Q: The target is the His-Xaa-Ser system protein HxsD from Desulfovibrionaceae.

Target sequence: MDNHQTSPFFTKDDGKKGVIIASKDFFERDCVLTVANNYSDSYWVSVQPSGERDVEITVSTKDGSLIAVESLKNIMNDLIDQQVRLDLVKEFGEVRKVIVSYAFSSVEKRDV

Starting minibinder sequence: SMKEELKEELKKLEKELKKKGLLTAQIKSIFEEIFMLIDAVDEKYAKKVVDIAVRRIAEEIANN

Predicted complex (target, then binder):
Amino acid sequence: MDNHQTSPFFTKDDGKKGVIIASKDFFERDCVLTVANNYSDSYWVSVQPSGERDVEITVSTKDGSLIAVESLKNIMNDLIDQQVRLDLVKEFGEVRKVIVSYAFSSVEKRDV
Amino acid sequence: SMKEELKEELKKLEKELKKKGLLTAQIKSIFEEIFMLIDAVDEKYAKKVVDIAVRRIAEEIANN
Repeated sequence: MDNHQTSPFFTKDDGKKGVIIASKDFFERDCVLTVANNYSDSYWVSVQPSGERDVEITVSTKDGSLIAVESLKNIMNDLIDQQVRLDLVKEFGEVRKVIVSYAFSSVEKRDV
Repeated sequence: SMKEELKEELKKLEKELKKKGLLTAQIKSIFEEIFMLIDAVDEKYAKKVVDIAVRRIAEEIANN
């Protein structure tokens, strides 16, 4: 990752730790904790605040092996999937339809 | 690419919300997260990110 911005996950400590930055605006507490729990068999997992709007999920392997960036990508994918599941049980009403109309044709049906 | 098209359309949506006075700090934060996640994940997951984001934006607008 470049120092400046753009990736929600990266390694540190020469690959001994992986970090995932999850926005509280996107990912609910139950989503983060469920996914963290799912990985606790193989990883030491900690979750802590990162500023006012994020949580930091830090992982390291229990056997001392290095963290692959692909593993962090998989955890991010699981966060996204879990949040989609949580959202599906909710009702959002008419406002969602208005917002989708603004996002209009290229997002809605351009590619099938 | 599909990701770049998604980002361009999201930028248009952001601009329209700003014009309508609906672009709160919370919604700006959601857009920052959308753009970062789209770049970090495959196209399949980029579409799911957009689904989450739309729900969050709708919730924020409904609450204000």

A: All structures and outcomes here are computed predictions that no experiment has checked.

Q: With the starting design as the reference, what does S29→Y/I30→Y/A58→L do?

A: In the binder's second helix, S29 hydrogen-bonds to target D25, and I30 grazes target D25 and F26. A58, in the third helix, has no steady partner. The mutant is predicted to destabilize the complex. Its placement is uncertain, but two tyrosines may crowd this target loop.

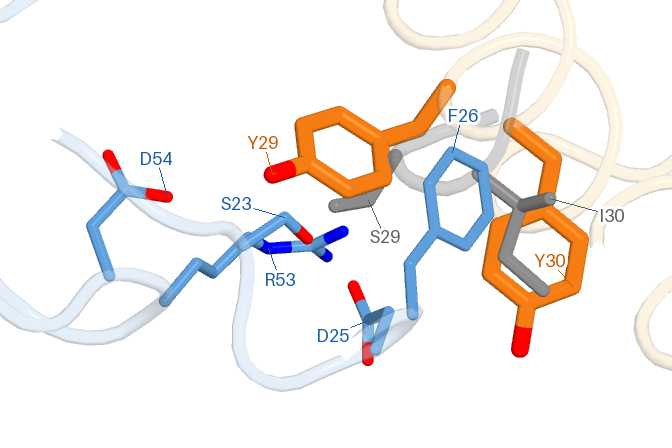
S29→Y/I30→Y near target D25, F26 and R53, with old side chains gray, new ones orange and target residues blue. Dashes in these pictures mark polar contacts in a single prediction; the description keeps to bonds found in a majority of the models.

Q: What about E9→Q/M36→Y/R56→N?

A: Binder E9, in the first helix, makes no regular contact, while M36 rests against target T6 and P8. R56 hydrogen-bonds to the backbone of target D25 and F26 and forms salt bridges with E28 and D87. The modelled interface deteriorates sharply, leaving no reliable pose. Short, neutral asparagine probably cannot replace arginine's network, though the other changes may contribute.

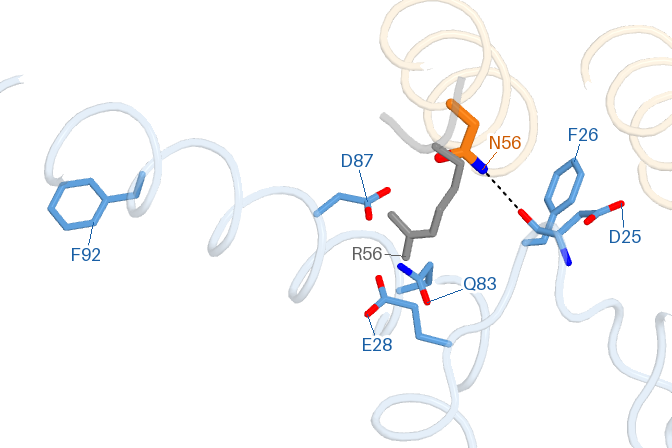
R56→N beside target D25, F26, E28 and D87.

Q: And E33→N/K48→S?

A: Binder E33 lies against target S23 and F26; K48 touches target I80 and pairs with D81. These changes are predicted to destabilize the complex. The new contacts are unclear, but shorter side chains would plausibly give up packing, and serine cannot form the salt bridge.

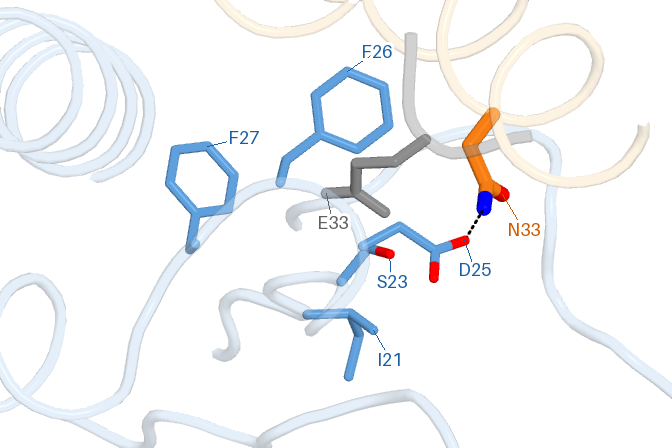
E33→N near target S23 and F26.

Q: How does I30→R/L37→M fare?

A: Binder I30 only brushes the target, whereas L37 sits among target P8, F26, F27 and M76. Here the modelled interface deteriorates, and no clear arrangement emerges. Flexible methionine may fit that hydrophobic patch less well, or arginine may be awkward beside it.

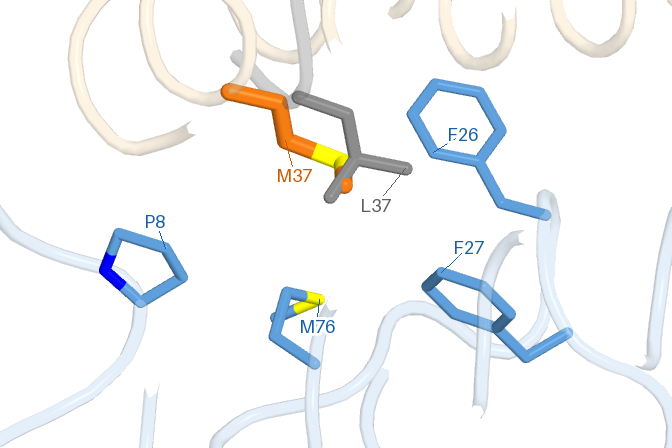
L37→M among target P8, F26, F27 and M76.

Q: What happens with L37→R/R56→L?

A: Binder L37 occupies the hydrophobic patch, and R56 holds the target's loop backbone and nearby acids. Swapping them is predicted to destabilize the complex greatly. Without a dependable pose, the likely explanation is a double mismatch: a charge among nonpolar groups, and a hydrocarbon where hydrogen bonds were.

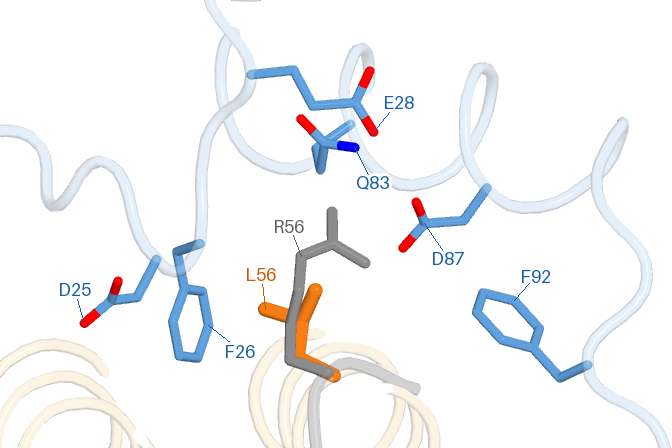
R56→L laid onto the reference pose, near target D25, F26, E28 and D87.

Q: What about I30→M/I52→T/I57→F?

A: Binder I52 nestles against target F26, I80, Q83 and V84; I30 is peripheral, and I57 has no steady target contact. The modelled interface deteriorates severely, with the binder's position unresolved. Smaller, polar threonine may serve this largely nonpolar site poorly, although its effect is not isolated.

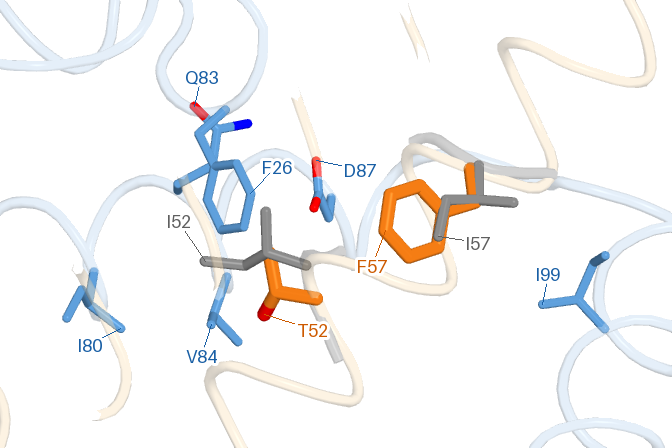
I52→T/I57→F laid onto the reference pose, with target F26, I80, Q83 and V84.

Q: And E33→G/I52→A?

A: Both binder residues touch target F26, from different helices. Strong destabilization of the complex is predicted, and the mutant cannot be placed with confidence. Trimming both probably strips packing from the aromatic ring, and glycine may also loosen the second helix.

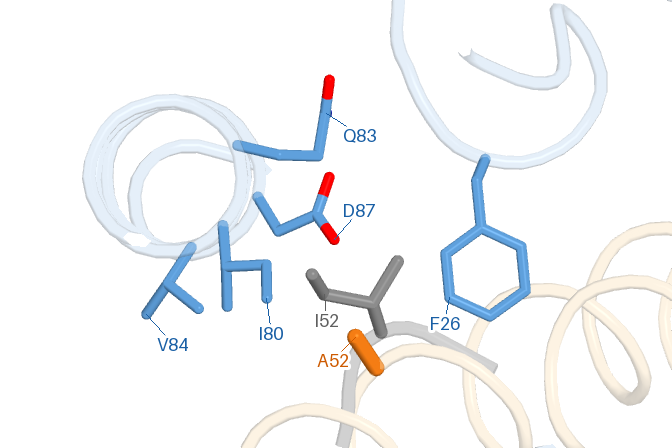
I52→A laid onto the reference pose, near target F26, I80 and V84.

Q: What does L13→W/E60→K do?

A: Neither binder L13, in the first helix, nor E60, in the third, steadily touches the target. This pair is predicted to stabilize the complex, and the mutant becomes the reference. The new residues make no steady contact either, while binder S29 loses its bond to target D25 and binder R56 its bridge to target E28. The contacts do not explain the gain.

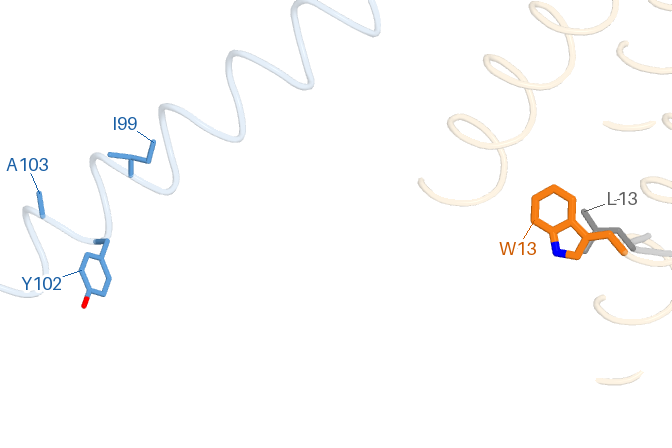
L13→W, with target I99, Y102 and A103.

Q: How about Y45→E/K48→R?

A: In the binder's third helix, Y45 lies along target N77, I80 and D81 and hydrogen-bonds to D81. K48 pairs with the same acid and touches target I80 and V84. The modelled interface deteriorates markedly. No pose is trustworthy, but glutamate would remove the ring's packing and could repel target D81.

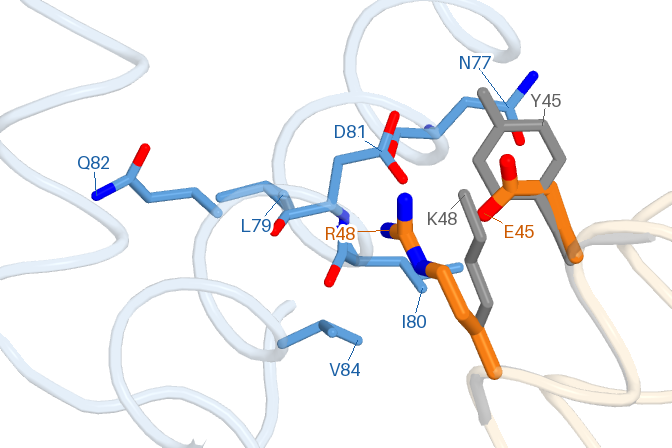
Y45→E/K48→R laid onto the reference pose, along target N77, I80, D81 and V84.

Q: And Y45→G/I52→L?

A: Binder Y45 and I52 both lean on the target helix around I80. The mutant is predicted to destabilize the complex substantially, and its geometry is uncertain. Losing tyrosine's packing and hydrogen bond could account for this, so leucine at 52 cannot be judged separately.

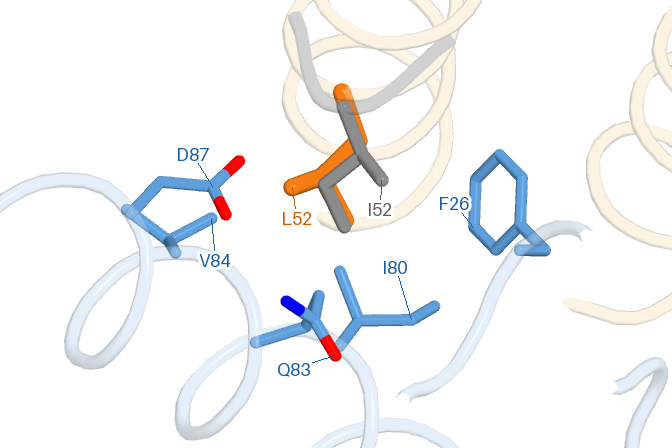
I52→L near target F26, I80, Q83 and V84.

Q: What comes of A53→L/R56→T?

A: Binder A53 touches target F26. R56 bonds to the backbone of target D25 and F26 and pairs with D87, close to the target's positive K90. The modelled interface deteriorates greatly, and the binder shifts. T56 still touches target D25 and F26 and bonds to the D25 backbone, but L53 has no steady contact, and binder L37 leaves F26. New links, including binder K60 to target D25, apparently cannot compensate. Leucine may be too bulky, and threonine cannot keep the salt bridge.

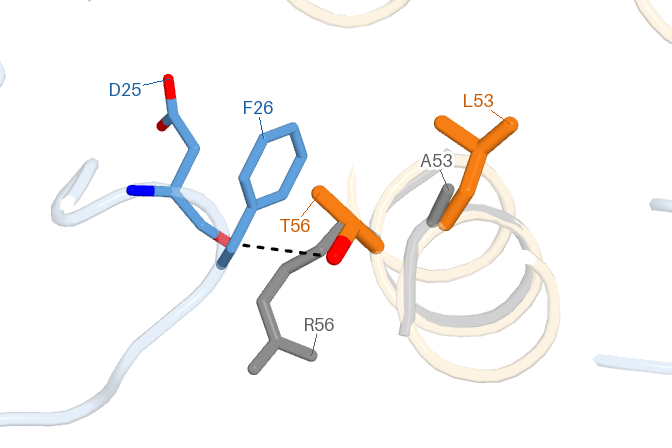
A53→L/R56→T near target D25 and F26, with the old binder laid onto the new pose.

Q: What about Y45→N/R56→Y?

A: Binder Y45 engages target D81 and its neighbours, while R56 links the target's loop to D87. The prediction is a heavily destabilized complex with no settled pose. Asparagine probably covers too little surface, and tyrosine lacks arginine's charge.

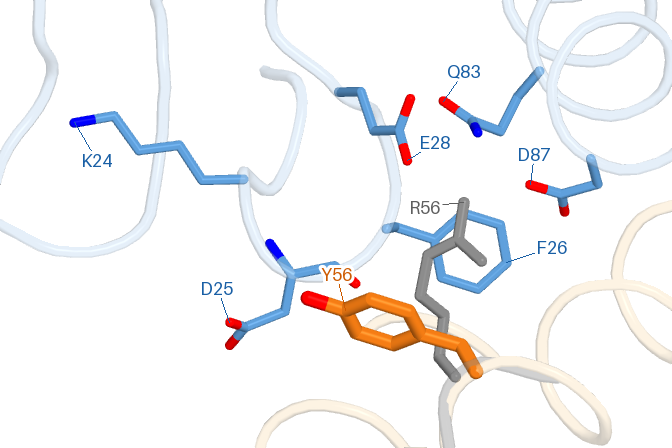
R56→Y laid onto the reference pose, near target D25, F26, E28 and D87.

Q: And E33→I/Y45→I/A53→L?

A: Binder E33 touches target S23 and F26 near the acidic D54, A53 also meets F26, and Y45 bonds to target D81. The modelled interface deteriorates steeply. Contacts cannot be assigned reliably, though a lost hydrogen bond and crowding at target F26 are plausible causes.

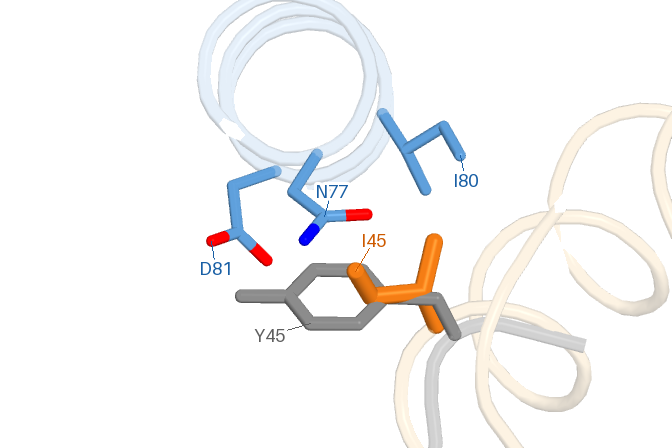
Y45→I laid onto the reference pose, beside target N77, I80 and D81.

Q: What does A25→K/Q26→D/I34→G do?

A: In the binder's second helix, A25 grazes target R53, Q26 hydrogen-bonds to target D25, and I34 skims target F26. The modelled interface improves, so all three changes enter the reference. Binder D26 forms a salt bridge with target R53, which may outweigh its closeness to the like-charged target D25. K25 and G34 make only faint contact. Binder S29 regains its bond to target D25, and E33 gains one to the backbone of target S23.

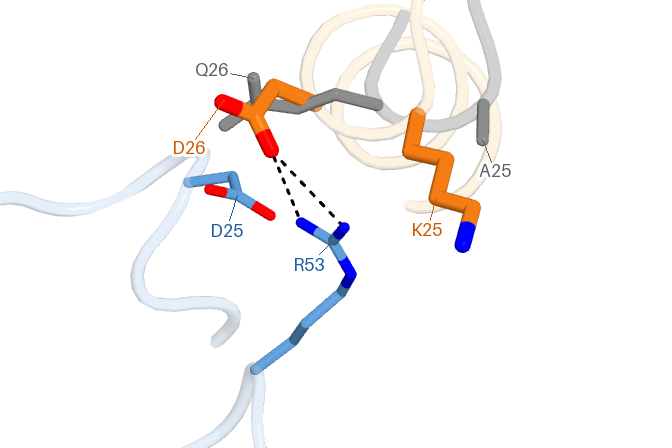
A25→K/Q26→D beside target D25 and R53.

Q: How does F35→K/R56→Y fare?

A: Binder F35 has no steady target partner; R56 now bonds to the backbone of target F26, near K90. The pair is predicted to destabilize the complex strongly. Y56 touches target F26 and hydrogen-bonds to E28 and Q83, but the backbone bond disappears, and binder I30, E33 and M36 lose contacts. Arginine may seat the loop better, though K35 could also disturb the binder's fold.

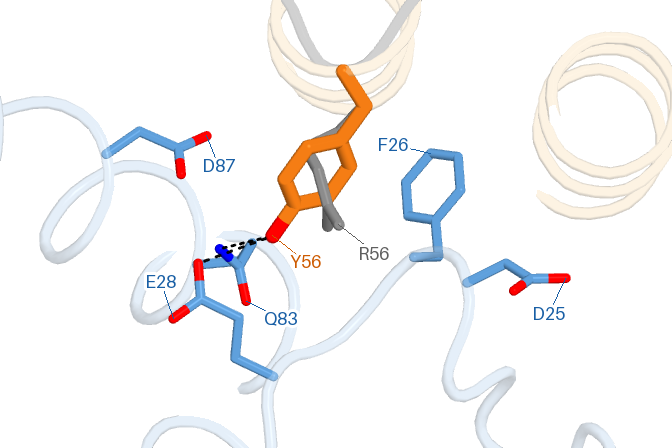
R56→Y near target F26, E28 and Q83, with the old binder laid onto the new pose.

Q: What about E33→F/D39→V?

A: Binder E33 touches target S23 and F26 and bonds to the S23 backbone; D39 has no regular contact. The modelled interface holds about level, and the reference stays. F33 reaches target P8, A22, S23, F26 and F27, and binder L37 adds target I80. Broader packing may simply offset the lost hydrogen bond.

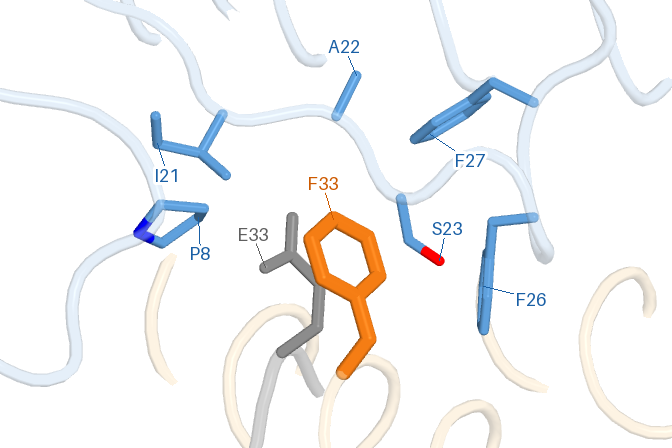
E33→F among target P8, A22, S23, F26 and F27.

Q: And M36→L/L37→I?

A: Binder M36 rests on target T6 and P8, and L37 on target P8, F26, F27 and M76. This mutant is predicted to stabilize the complex and becomes the reference. L36 keeps the same partners, I37 retains only F26 and F27, and binder S29 and E33 lose their hydrogen bonds to target D25 and S23. The contacts leave the gain unexplained; less flexible side chains might help.

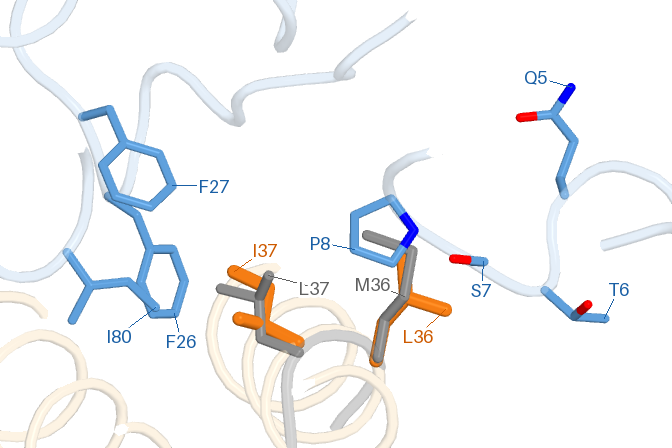
M36→L/L37→I near target T6, P8, F26 and F27.

Q: What happens with K25→D/Y45→L?

A: Binder K25 brushes target R53, and Y45 lies along target N77, I80 and D81. The modelled interface deteriorates sharply. L45 keeps N77 and I80 but loses D81, the new aspartate has no steady contact, and binder D42 loses its salt bridge to target K73. The missing tyrosine hydrogen bond is a likely contributor, consistent with the other replacements at 45.

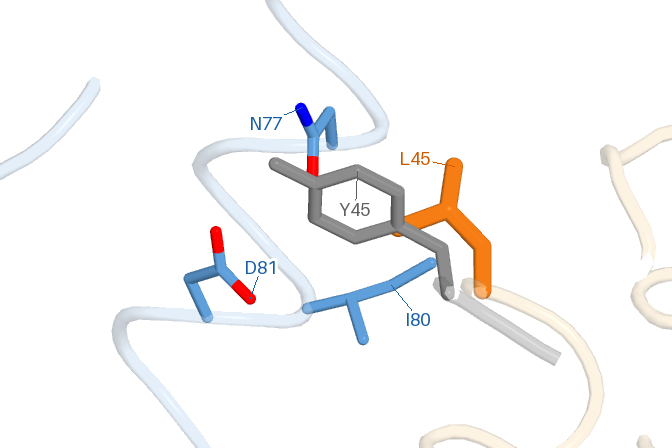
Y45→L beside target N77, I80 and D81.

Q: Which design ranks highest overall?

A: The one carrying L13→W/A25→K/Q26→D/I34→G/M36→L/L37→I/E60→K, whose modelled interface is confidently placed and improves greatly on the start.

Its sequence: SMKEELKEELKKWEKELKKKGLLTKDIKSIFEEGFLIIDAVDEKYAKKVVDIAVRRIAEKIANN

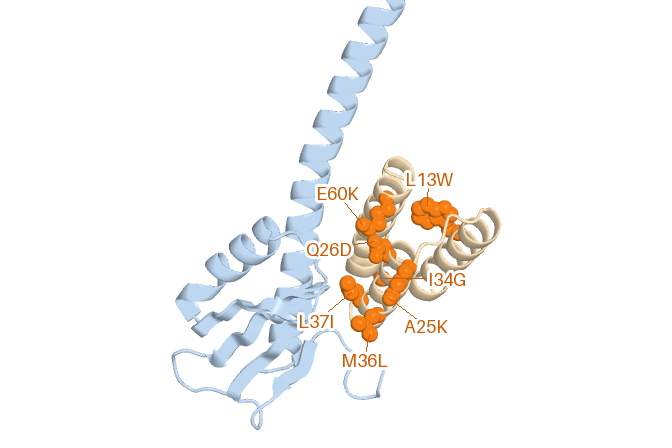
The whole final complex, target pale blue and binder pale orange, with side chains that differ from the start as orange spheres.

Q: What does this target want from a binder?

A: The predictions favor nonpolar packing around target F26, supplied by binder I30, I37, V49, I52 and a small A53, with L36 and A40 covering target P8. They also favor hydrogen-bond donors and positive charges facing the target's acids: binder Y45 and K48 at target D81, and R55 and R56 at target D87, with R56 also holding the loop backbone. At the edges, binder D26 and D42 pair with target R53 and K73. Binder position 33 appears to accept glutamate or phenylalanine.

The predictions argue against replacing binder Y45 or R56, shrinking I52, enlarging A53 or putting a charge at 37. Every mutant combines changes, so these preferences are inferred, with the most consistent support for tyrosine at 45 and arginine at 56.